# Side-chain changes in a minibinder against the phosphatase SixA

The starting design was a 69-residue minibinder modelled against phosphohistidine phosphatase SixA from Coriobacteriales. Every structure here was computed, and every binding outcome was inferred from those structures rather than measured.

Target sequence: MVQTLVLVRHGDAERRGPEGDRSRRLTPGGLETLQKTYPRAFAPLRGVAGLELWSSPAVRALQTAEVVADALGVDRADIRQIPCLYDQDDRAFLDELEACPAQTLVAVGHVPFMRDLAARLAQASGPFPKGQVMAVSWDEGRPWPCGGRVLWTVTP

Starting binder: MILYINPPGEIVPIPFESDEEGERILKEHFDITLEELQRLVAESLSWVPVIDKKGKPVRLYIADEDEEI

The two are predicted to dock like this:
């Protein structure tokens, strides 16, 4: 059962992609910003056994997840593409989360979904800027799913 | 402003520059007005479920460029 969920909104992206919305890439500046910020942002999670890294299949999210993987020392090939992160399907995502055997999960996705999850699961209000990382925990017997506690955030 | 039309499995972004243009785009497929959609999004900060004129379930979202998906 996941005890720590790390929500990530993809970094700054090009306004158009060559093959539609899914193909939009990070801007060069967006990628650089993540590369400078994420080693420190993900330092608390380095070496965590059994950590899973999930991403929306959108190119901008996968590119963000690759920077996360590098920061964690996780093989990029182990990034798991999760369609409901692109579809922004909260019921499907919670079902996947509840079935996940890992204790720590990083999920890279989009707004409004990441903002909605932060508000619903941890009562964390506010915008979810591009590249923001928010760790939410259900330690100490906190009620699932809406009793999550924000452990830390990083905004690039 | 960008209107996002989300039938199952697909997100279609449609930029528009004026309320008249946005209203025209919405009226082609939906009965909801631009003003009502903006109000519902502002209240929920999330997707708004609707039924299109063909009876199919769709979700709508509207945002400026700072809140693009």
């Amino acid at each position: 059962m996941v005890q720590t969920l790390v929500l990530v909104r993809h970094g700054d992206a090009e306004r158009r992609g060559p093959e539609g919305d899914r193909s939009r890439r990070l801007t060069p500046g967006g990628l650089e910003t993540l590369q400078k910020t994420y080693p420190r942002a993900f330092a608390p999670l380095r070496g965590v056994a059994g950590l899973e890294l999930w991403s929306s299949p959108a190119v901008r999210a996968l590119q963000t997840a690759e920077v996360v993987a590098d920061a964690l020392g996780v093989d990029r090939a182990d990034i798991r593409q999760i369609p409901c992160l692109y579809d922004q399907d909260d019921r499907a995502f919670l079902d996947e989360l509840e079935a996940c055997p890992a204790q720590t999960l990083v999920a890279v996705g989009h707004v409004p979904f990441m903002r909605d999850l932060a508000a619903r699961l941890a009562q964390a209000s506010g915008p979810f800027p591009k590249g923001q990382v928010m760790a939410v925990s259900w330690d100490e017997g906190r009620p699932w799913p809406c009793g999550g506690r924000v452990l830390w955030t990083v905004t690039p | 402003m960008i209107l996002y039309i989300n039938p199952p499995g697909e997100i279609v972004p449609i930029p528009f520059e004026s309320d008249e243009e946005g209203e025209r785009i919405l009226k082609e497929h939906f009965d909801i007005t631009l003003e009502e959609l903006q109000r519902l999004v502002a209240e929920s900060l999330s997707w708004v479920p609707v039924i299109d004129k063909k009876g199919k379930p769709v979700r709508l979202y509207i945002a400026d460029e700072d809140e693009e998906i």

The binder's acidic C-terminal tail lay in a basic region of the target. Binder Glu65 formed a salt bridge with target Arg15, Glu67 with Arg115, and Glu68 with Arg24 and Lys130. The terminal Ile69 rested against target His110 and Pro112, with its backbone hydrogen-bonded to Arg24 and Arg60.

Nearby, binder Trp47 and Tyr61 covered target Pro112, and binder Arg59 hydrogen-bonded to the backbone of target Asp87 and Gln88. Binder Ile11 and Pro13 leaned on target Tyr86 and Asp21, respectively.

## 1. Proline 13 to tyrosine

Changing proline 13 to tyrosine lowered computed binding. Pro13, in the binder's second strand, had rested against target Asp21, and the mutant could not be placed reliably. The large ring may have been hard to accommodate, or proline's rigidity may have mattered. The starting design stayed.

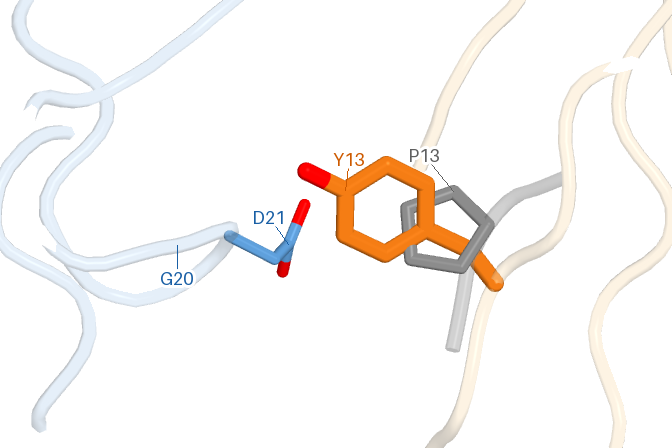
Proline 13 to tyrosine beside target Gly20 and Asp21, with the old side chain gray, the new one orange and target residues blue. Throughout, dashed lines are the polar contacts of just the one model drawn; the discussion ignores those that don't recur across predictions.

## 2. Aspartate 19 to asparagine

With aspartate 19 changed to asparagine, computed binding held level. Neither residue made a consistent contact with the target from this spot in the binder's first helix, which probably explains why removing the charge mattered so little. The change was not kept.

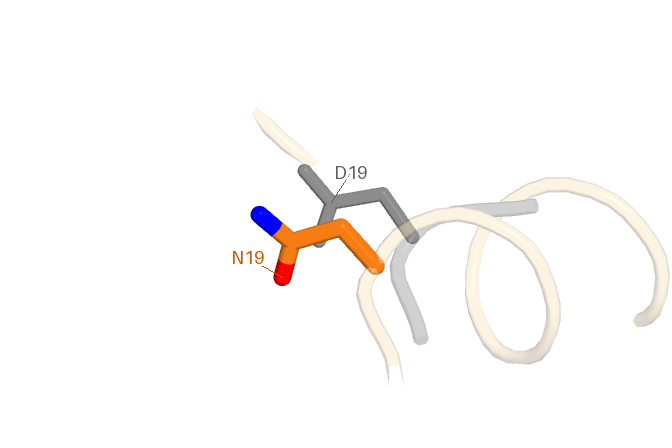
Aspartate 19 to asparagine, with no target residue near enough to draw.

## 3. Arginine 59 to histidine

Arginine 59 to histidine left computed binding about the same. Histidine lost the hydrogen bonds from the binder's fourth strand to the backbone of target Asp87 and Gln88. The tail's packing against target Arg15 and His110 also disappeared. However, binder Asn6 picked up a hydrogen bond to the Asp87 backbone, which may have compensated. Arginine was retained.

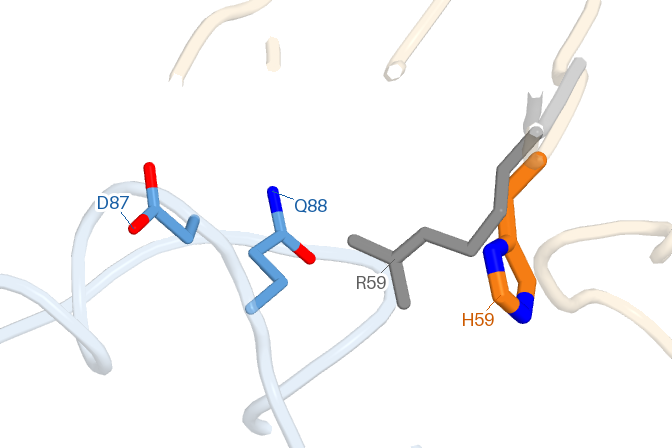
Arginine 59 to histidine near target Asp87 and Gln88.

## 4. Isoleucine 69 to tryptophan

Computed binding went down when isoleucine 69 became tryptophan. The binder's isoleucine had fitted against target His110 and Pro112 while its backbone engaged Arg24 and Arg60. The mutant had no dependable pose, so any explanation is tentative, but the indole was plausibly too bulky for this pocket.

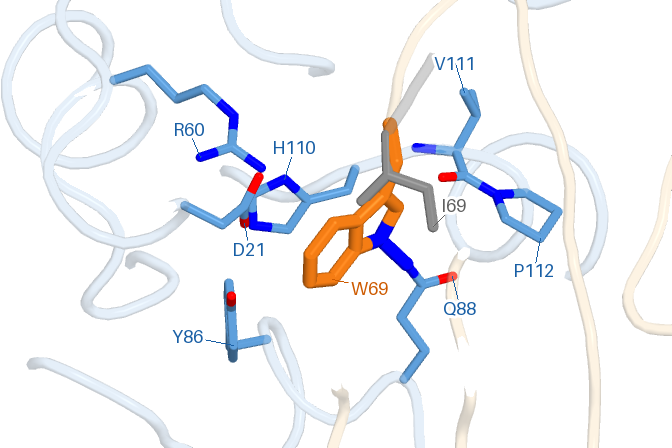
Isoleucine 69 to tryptophan among target residues including Arg60, Tyr86, His110 and Pro112.

## 5. Isoleucine 69 to arginine

The change of isoleucine 69 to arginine also reduced computed binding, and again the binder's placement was uncertain. Arginine is much longer than isoleucine, and its positive charge would probably be unwelcome near target Arg24 and Arg60. The starting design remained the best so far.

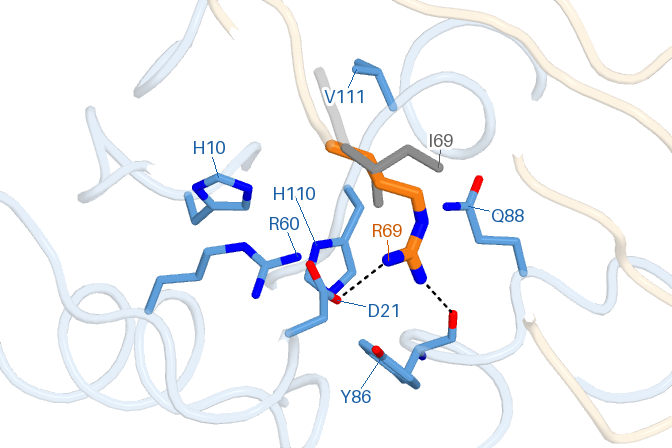
Isoleucine 69 to arginine among target residues including His10, Arg60, Tyr86 and His110.

## 6. Glutamate 67 to aspartate

When glutamate 67 became aspartate, computed binding went up. Both versions of this tail residue formed a salt bridge with target Arg115, so the contacts alone did not explain the gain. Aspartate is one methylene shorter and may have held the same charge pair with less flexibility to give up. This mutant became the best design so far.

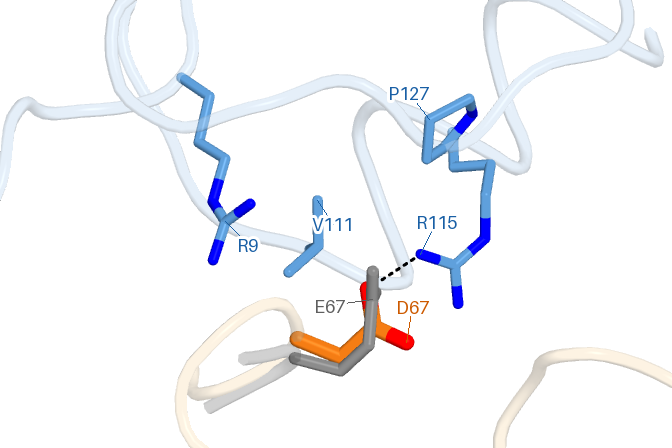
Glutamate 67 to aspartate near target Arg9, Val111, Arg115 and Pro127.

## 7. Arginine 59 to leucine

Replacing arginine 59 with leucine sent computed binding down. Leucine's side chain cannot donate hydrogen bonds to the backbone of target Asp87 and Gln88, and it found no lasting contact of its own. Unlike in the histidine mutant, no other binder residue gained a bond, which may account for the difference.

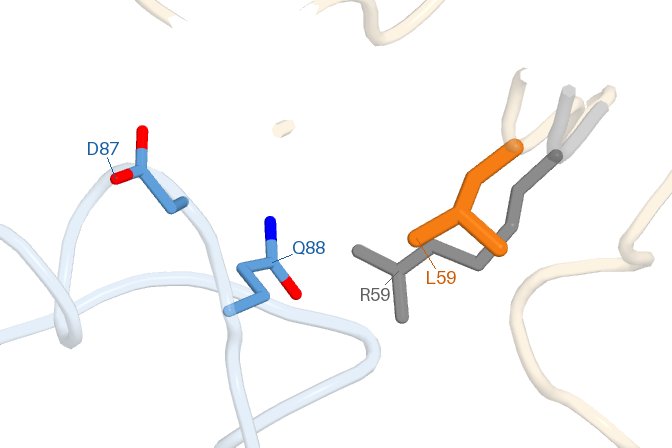
Arginine 59 to leucine near target Asp87 and Gln88.

## 8. Isoleucine 2 to aspartate

Isoleucine 2 to aspartate made no real difference to computed binding. The isoleucine, in the binder's first strand, had no regular contact with the target. Aspartate only grazed target Arg15, without forming a salt bridge, and binder Ile11 lost its contact with target Tyr86. The change was set aside.

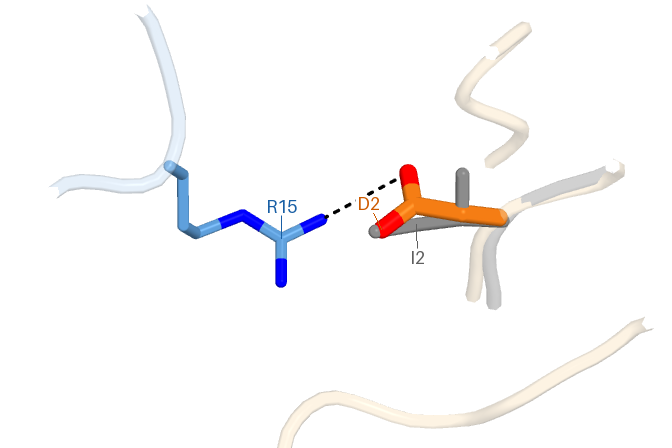
Isoleucine 2 to aspartate near target Arg15.

## 9. Aspartate 66 to threonine

Computed binding was essentially unchanged by aspartate 66 to threonine. In the best design so far, this tail residue hydrogen-bonded to target Arg9 through its backbone, and threonine did likewise. A main-chain contact can survive a side-chain swap, so the charge here seemed dispensable. Asp66 stayed.

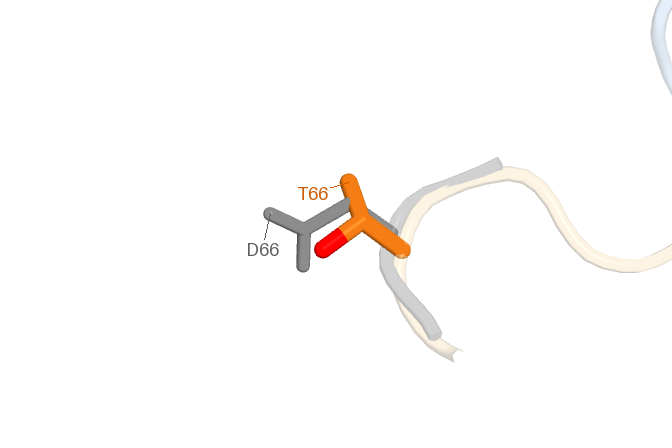
Aspartate 66 to threonine, with no target residue within drawing range.

## 10. Aspartate 67 to tryptophan

Changing aspartate 67 to tryptophan drove computed binding sharply down. The binder lost the acid that had paired with target Arg115, and no trustworthy pose emerged. The missing charge and the added bulk could both have contributed, and this mutant could not separate them.

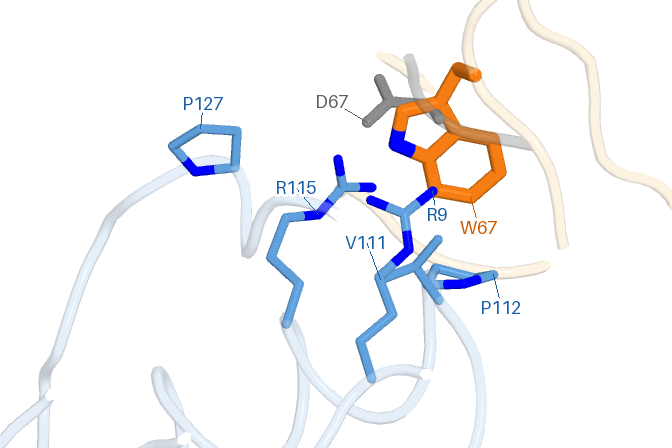
Aspartate 67 to tryptophan near target Arg9, Val111, Pro112, Arg115 and Pro127.

## 11. Arginine 59 to asparagine

With arginine 59 changed to asparagine, computed binding fell. Asparagine can donate hydrogen bonds, yet it did not reproduce arginine's bonds to the backbone of target Asp87 and Gln88. Polarity alone was apparently insufficient, probably because the shorter side chain could not span the gap.

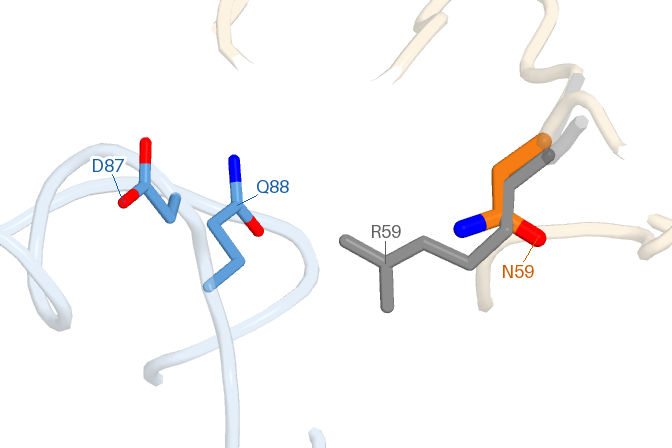
Asparagine in place of binder arginine 59, near target Asp87 and Gln88.

## 12. Glutamate 65 to alanine

Glutamate 65 to alanine kept computed binding where it was. Although binder Glu65 had paired with target Arg15 at the start, its contact in the best design so far was a backbone hydrogen bond to target Lys130. Alanine preserved that bond, suggesting that the side chain contributed little. The change was not adopted.

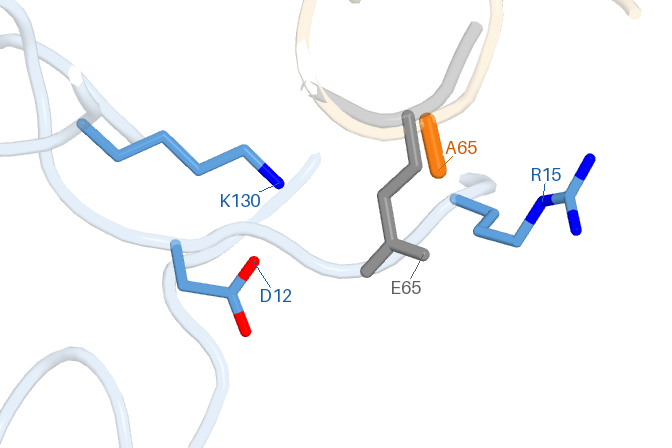
Glutamate 65 to alanine near target Asp12, Arg15 and Lys130.

## 13. Isoleucine 69 to tyrosine

For isoleucine 69 to tyrosine, computed binding went down. The new ring lay against target Tyr86, Gln88 and His110, with hydrogen bonds to Gln88 and the Tyr86 backbone. Binder Leu45 also gained contact with target Arg115.

However, residue 69 left target Pro112, and its backbone now bonded to target His10 and Arg24 instead of Arg24 and Arg60. The larger side chain seems to have displaced the terminus, at a cost the new contacts did not repay.

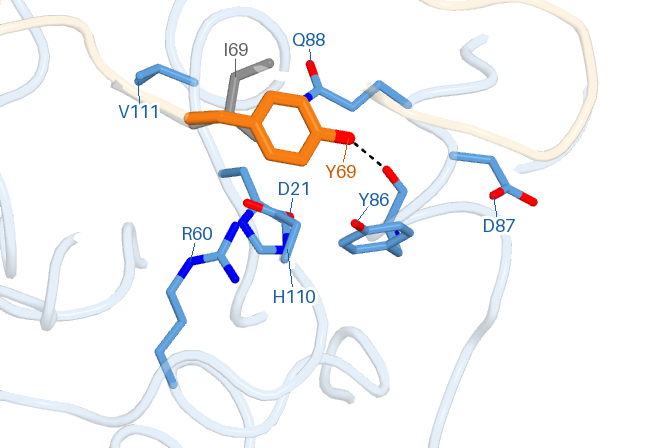
Isoleucine 69 to tyrosine among target residues including Arg60, Tyr86, Gln88 and His110.

## 14. Serine 46 to tyrosine

Serine 46 to tyrosine raised computed binding. The serine, in a binder loop, had hydrogen-bonded to target Asp116. Tyrosine gave up that bond but lay against target Pro112, Phe113 and Asp116 and hydrogen-bonded to the Gln88 backbone. Covering a partly nonpolar patch while satisfying a backbone group probably accounted for the gain. This mutant, which also carried Asp67, became the best design so far.

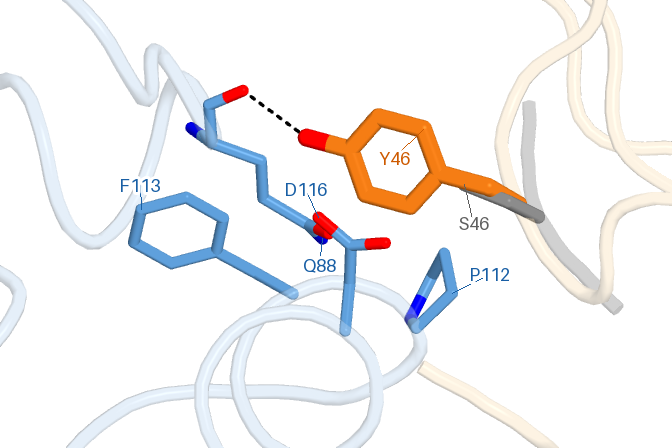
Serine 46 to tyrosine near target Gln88, Pro112, Phe113 and Asp116.

## 15. Glutamate 68 to serine

Computed binding hardly moved when glutamate 68 became serine. The binder's glutamate had formed salt bridges with target Arg24 and Lys130 and rested against the lysine, but it also sat near the negatively charged target Asp12. Serine kept only the backbone hydrogen bond to target Arg9. Lost attraction and relieved repulsion may have roughly cancelled. Glu68 stayed.

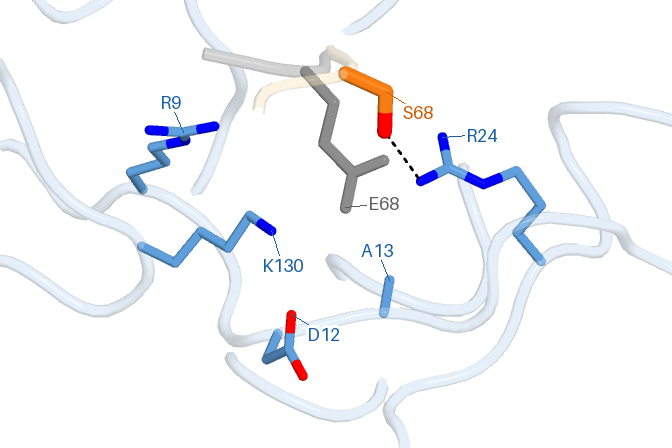
Glutamate 68 to serine near target Arg9, Asp12, Ala13, Arg24 and Lys130.

## 16. Arginine 59 to valine

The change of arginine 59 to valine brought a large drop in computed binding. Short and nonpolar, valine lost the hydrogen bonds to the backbone of target Asp87 and Gln88, and nothing replaced them. The contacts did not show why this drop was steeper than with leucine or asparagine, which had been tried before Tyr46 was present.

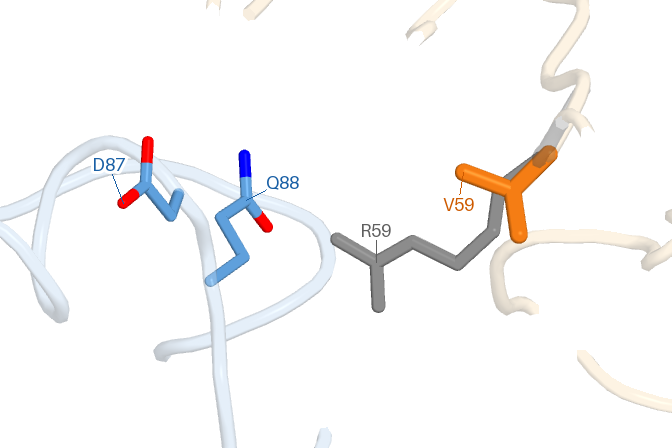
Arginine 59 to valine near target Asp87 and Gln88.

## 17. Isoleucine 69 to valine

After isoleucine 69 was changed to valine, computed binding went up. Valine kept the backbone hydrogen bonds to target Arg24 and Arg60 but no longer pressed against His110 and Pro112. Together with the results for tryptophan, arginine and tyrosine, this suggested that seating the terminal backbone mattered more than filling the pocket. With Tyr46, Asp67 and Val69, this became the best design so far.

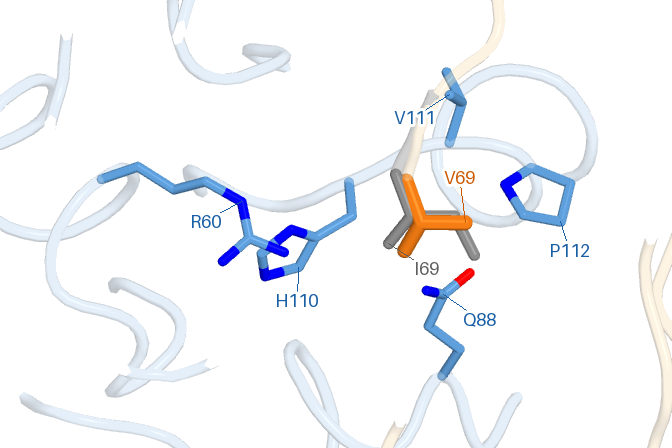
Isoleucine 69 to valine near target Arg60, Gln88, His110, Val111 and Pro112.

## 18. Aspartate 67 to proline

Aspartate 67 to proline took computed binding down. The tail rearranged, with proline lying against target Arg15 and Arg24 and its backbone bonding to Lys130. Binder Glu68 took over the salt bridge to target Arg115 and touched Val111, leaving both Arg24 and the repulsive Asp12. Binder Asp66 traded its backbone bond to target Arg9 for a salt bridge with Arg15. These substitute contacts apparently did not make up for the original arrangement, and Asp67 stayed.

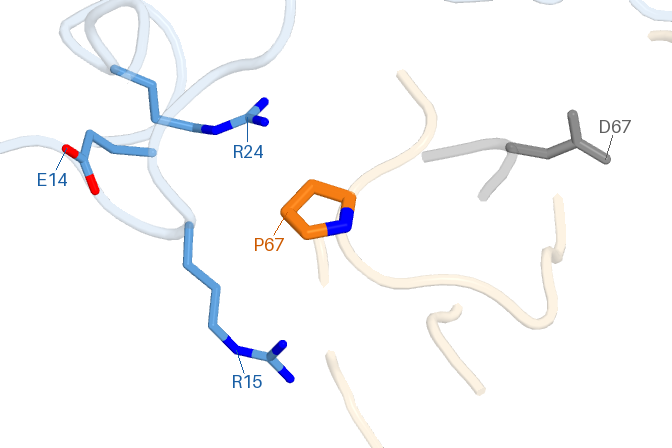
Aspartate 67 to proline near target Glu14, Arg15 and Arg24, with the old binder overlaid on the new pose.

## The best design

Mutant 17 was the best overall, combining serine 46 to tyrosine, glutamate 67 to aspartate and isoleucine 69 to valine. Its computed binding was far above that of the starting design, and its interface was predicted with confidence.

Final binder: MILYINPPGEIVPIPFESDEEGERILKEHFDITLEELQRLVAESLYWVPVIDKKGKPVRLYIADEDDEV

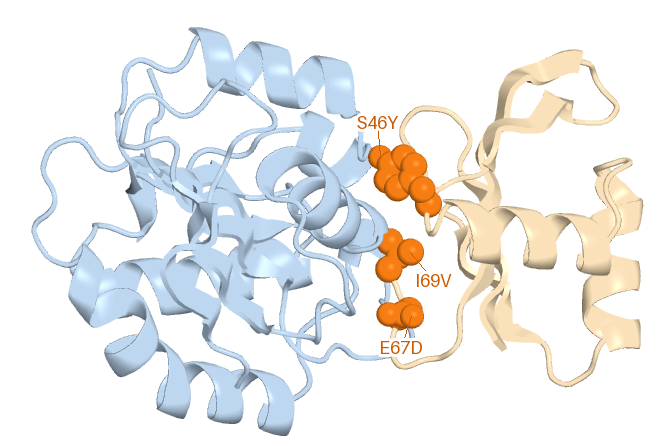
The final complex, with the target pale blue, the binder pale orange and the side chains that differ from the start as orange spheres.

## What this target wants from a binder

The predictions favored a tail whose backbone engaged the target's arginines, with binder residues 66 and 68 bonding to Arg9 and residue 69 to Arg24 and Arg60. Position 69 did best with a small nonpolar side chain, valine, and poorly with aromatic rings or arginine. Position 67 did best with a short acid facing target Arg115, while tryptophan and proline were disfavored. The acids at binder positions 65, 66 and 68 could each be replaced singly with little predicted effect.

Outside the tail, the predictions favored tyrosine at binder position 46, covering target Pro112 and Phe113 and reaching the Gln88 backbone. Binder Trp47 and Tyr61 also covered Pro112, although neither was varied. Position 59 suited arginine, a long donor able to reach the backbone of target Asp87 and Gln88. Histidine was tolerated there, but leucine, asparagine and valine were not. At position 13, beside target Asp21, proline was preferred to tyrosine.

Overall, the models rewarded an aromatic ring on the target's Pro112 and Phe113 patch and a compact tail among its arginines, and they penalized extra bulk at the binder's terminus even when it brought new contacts.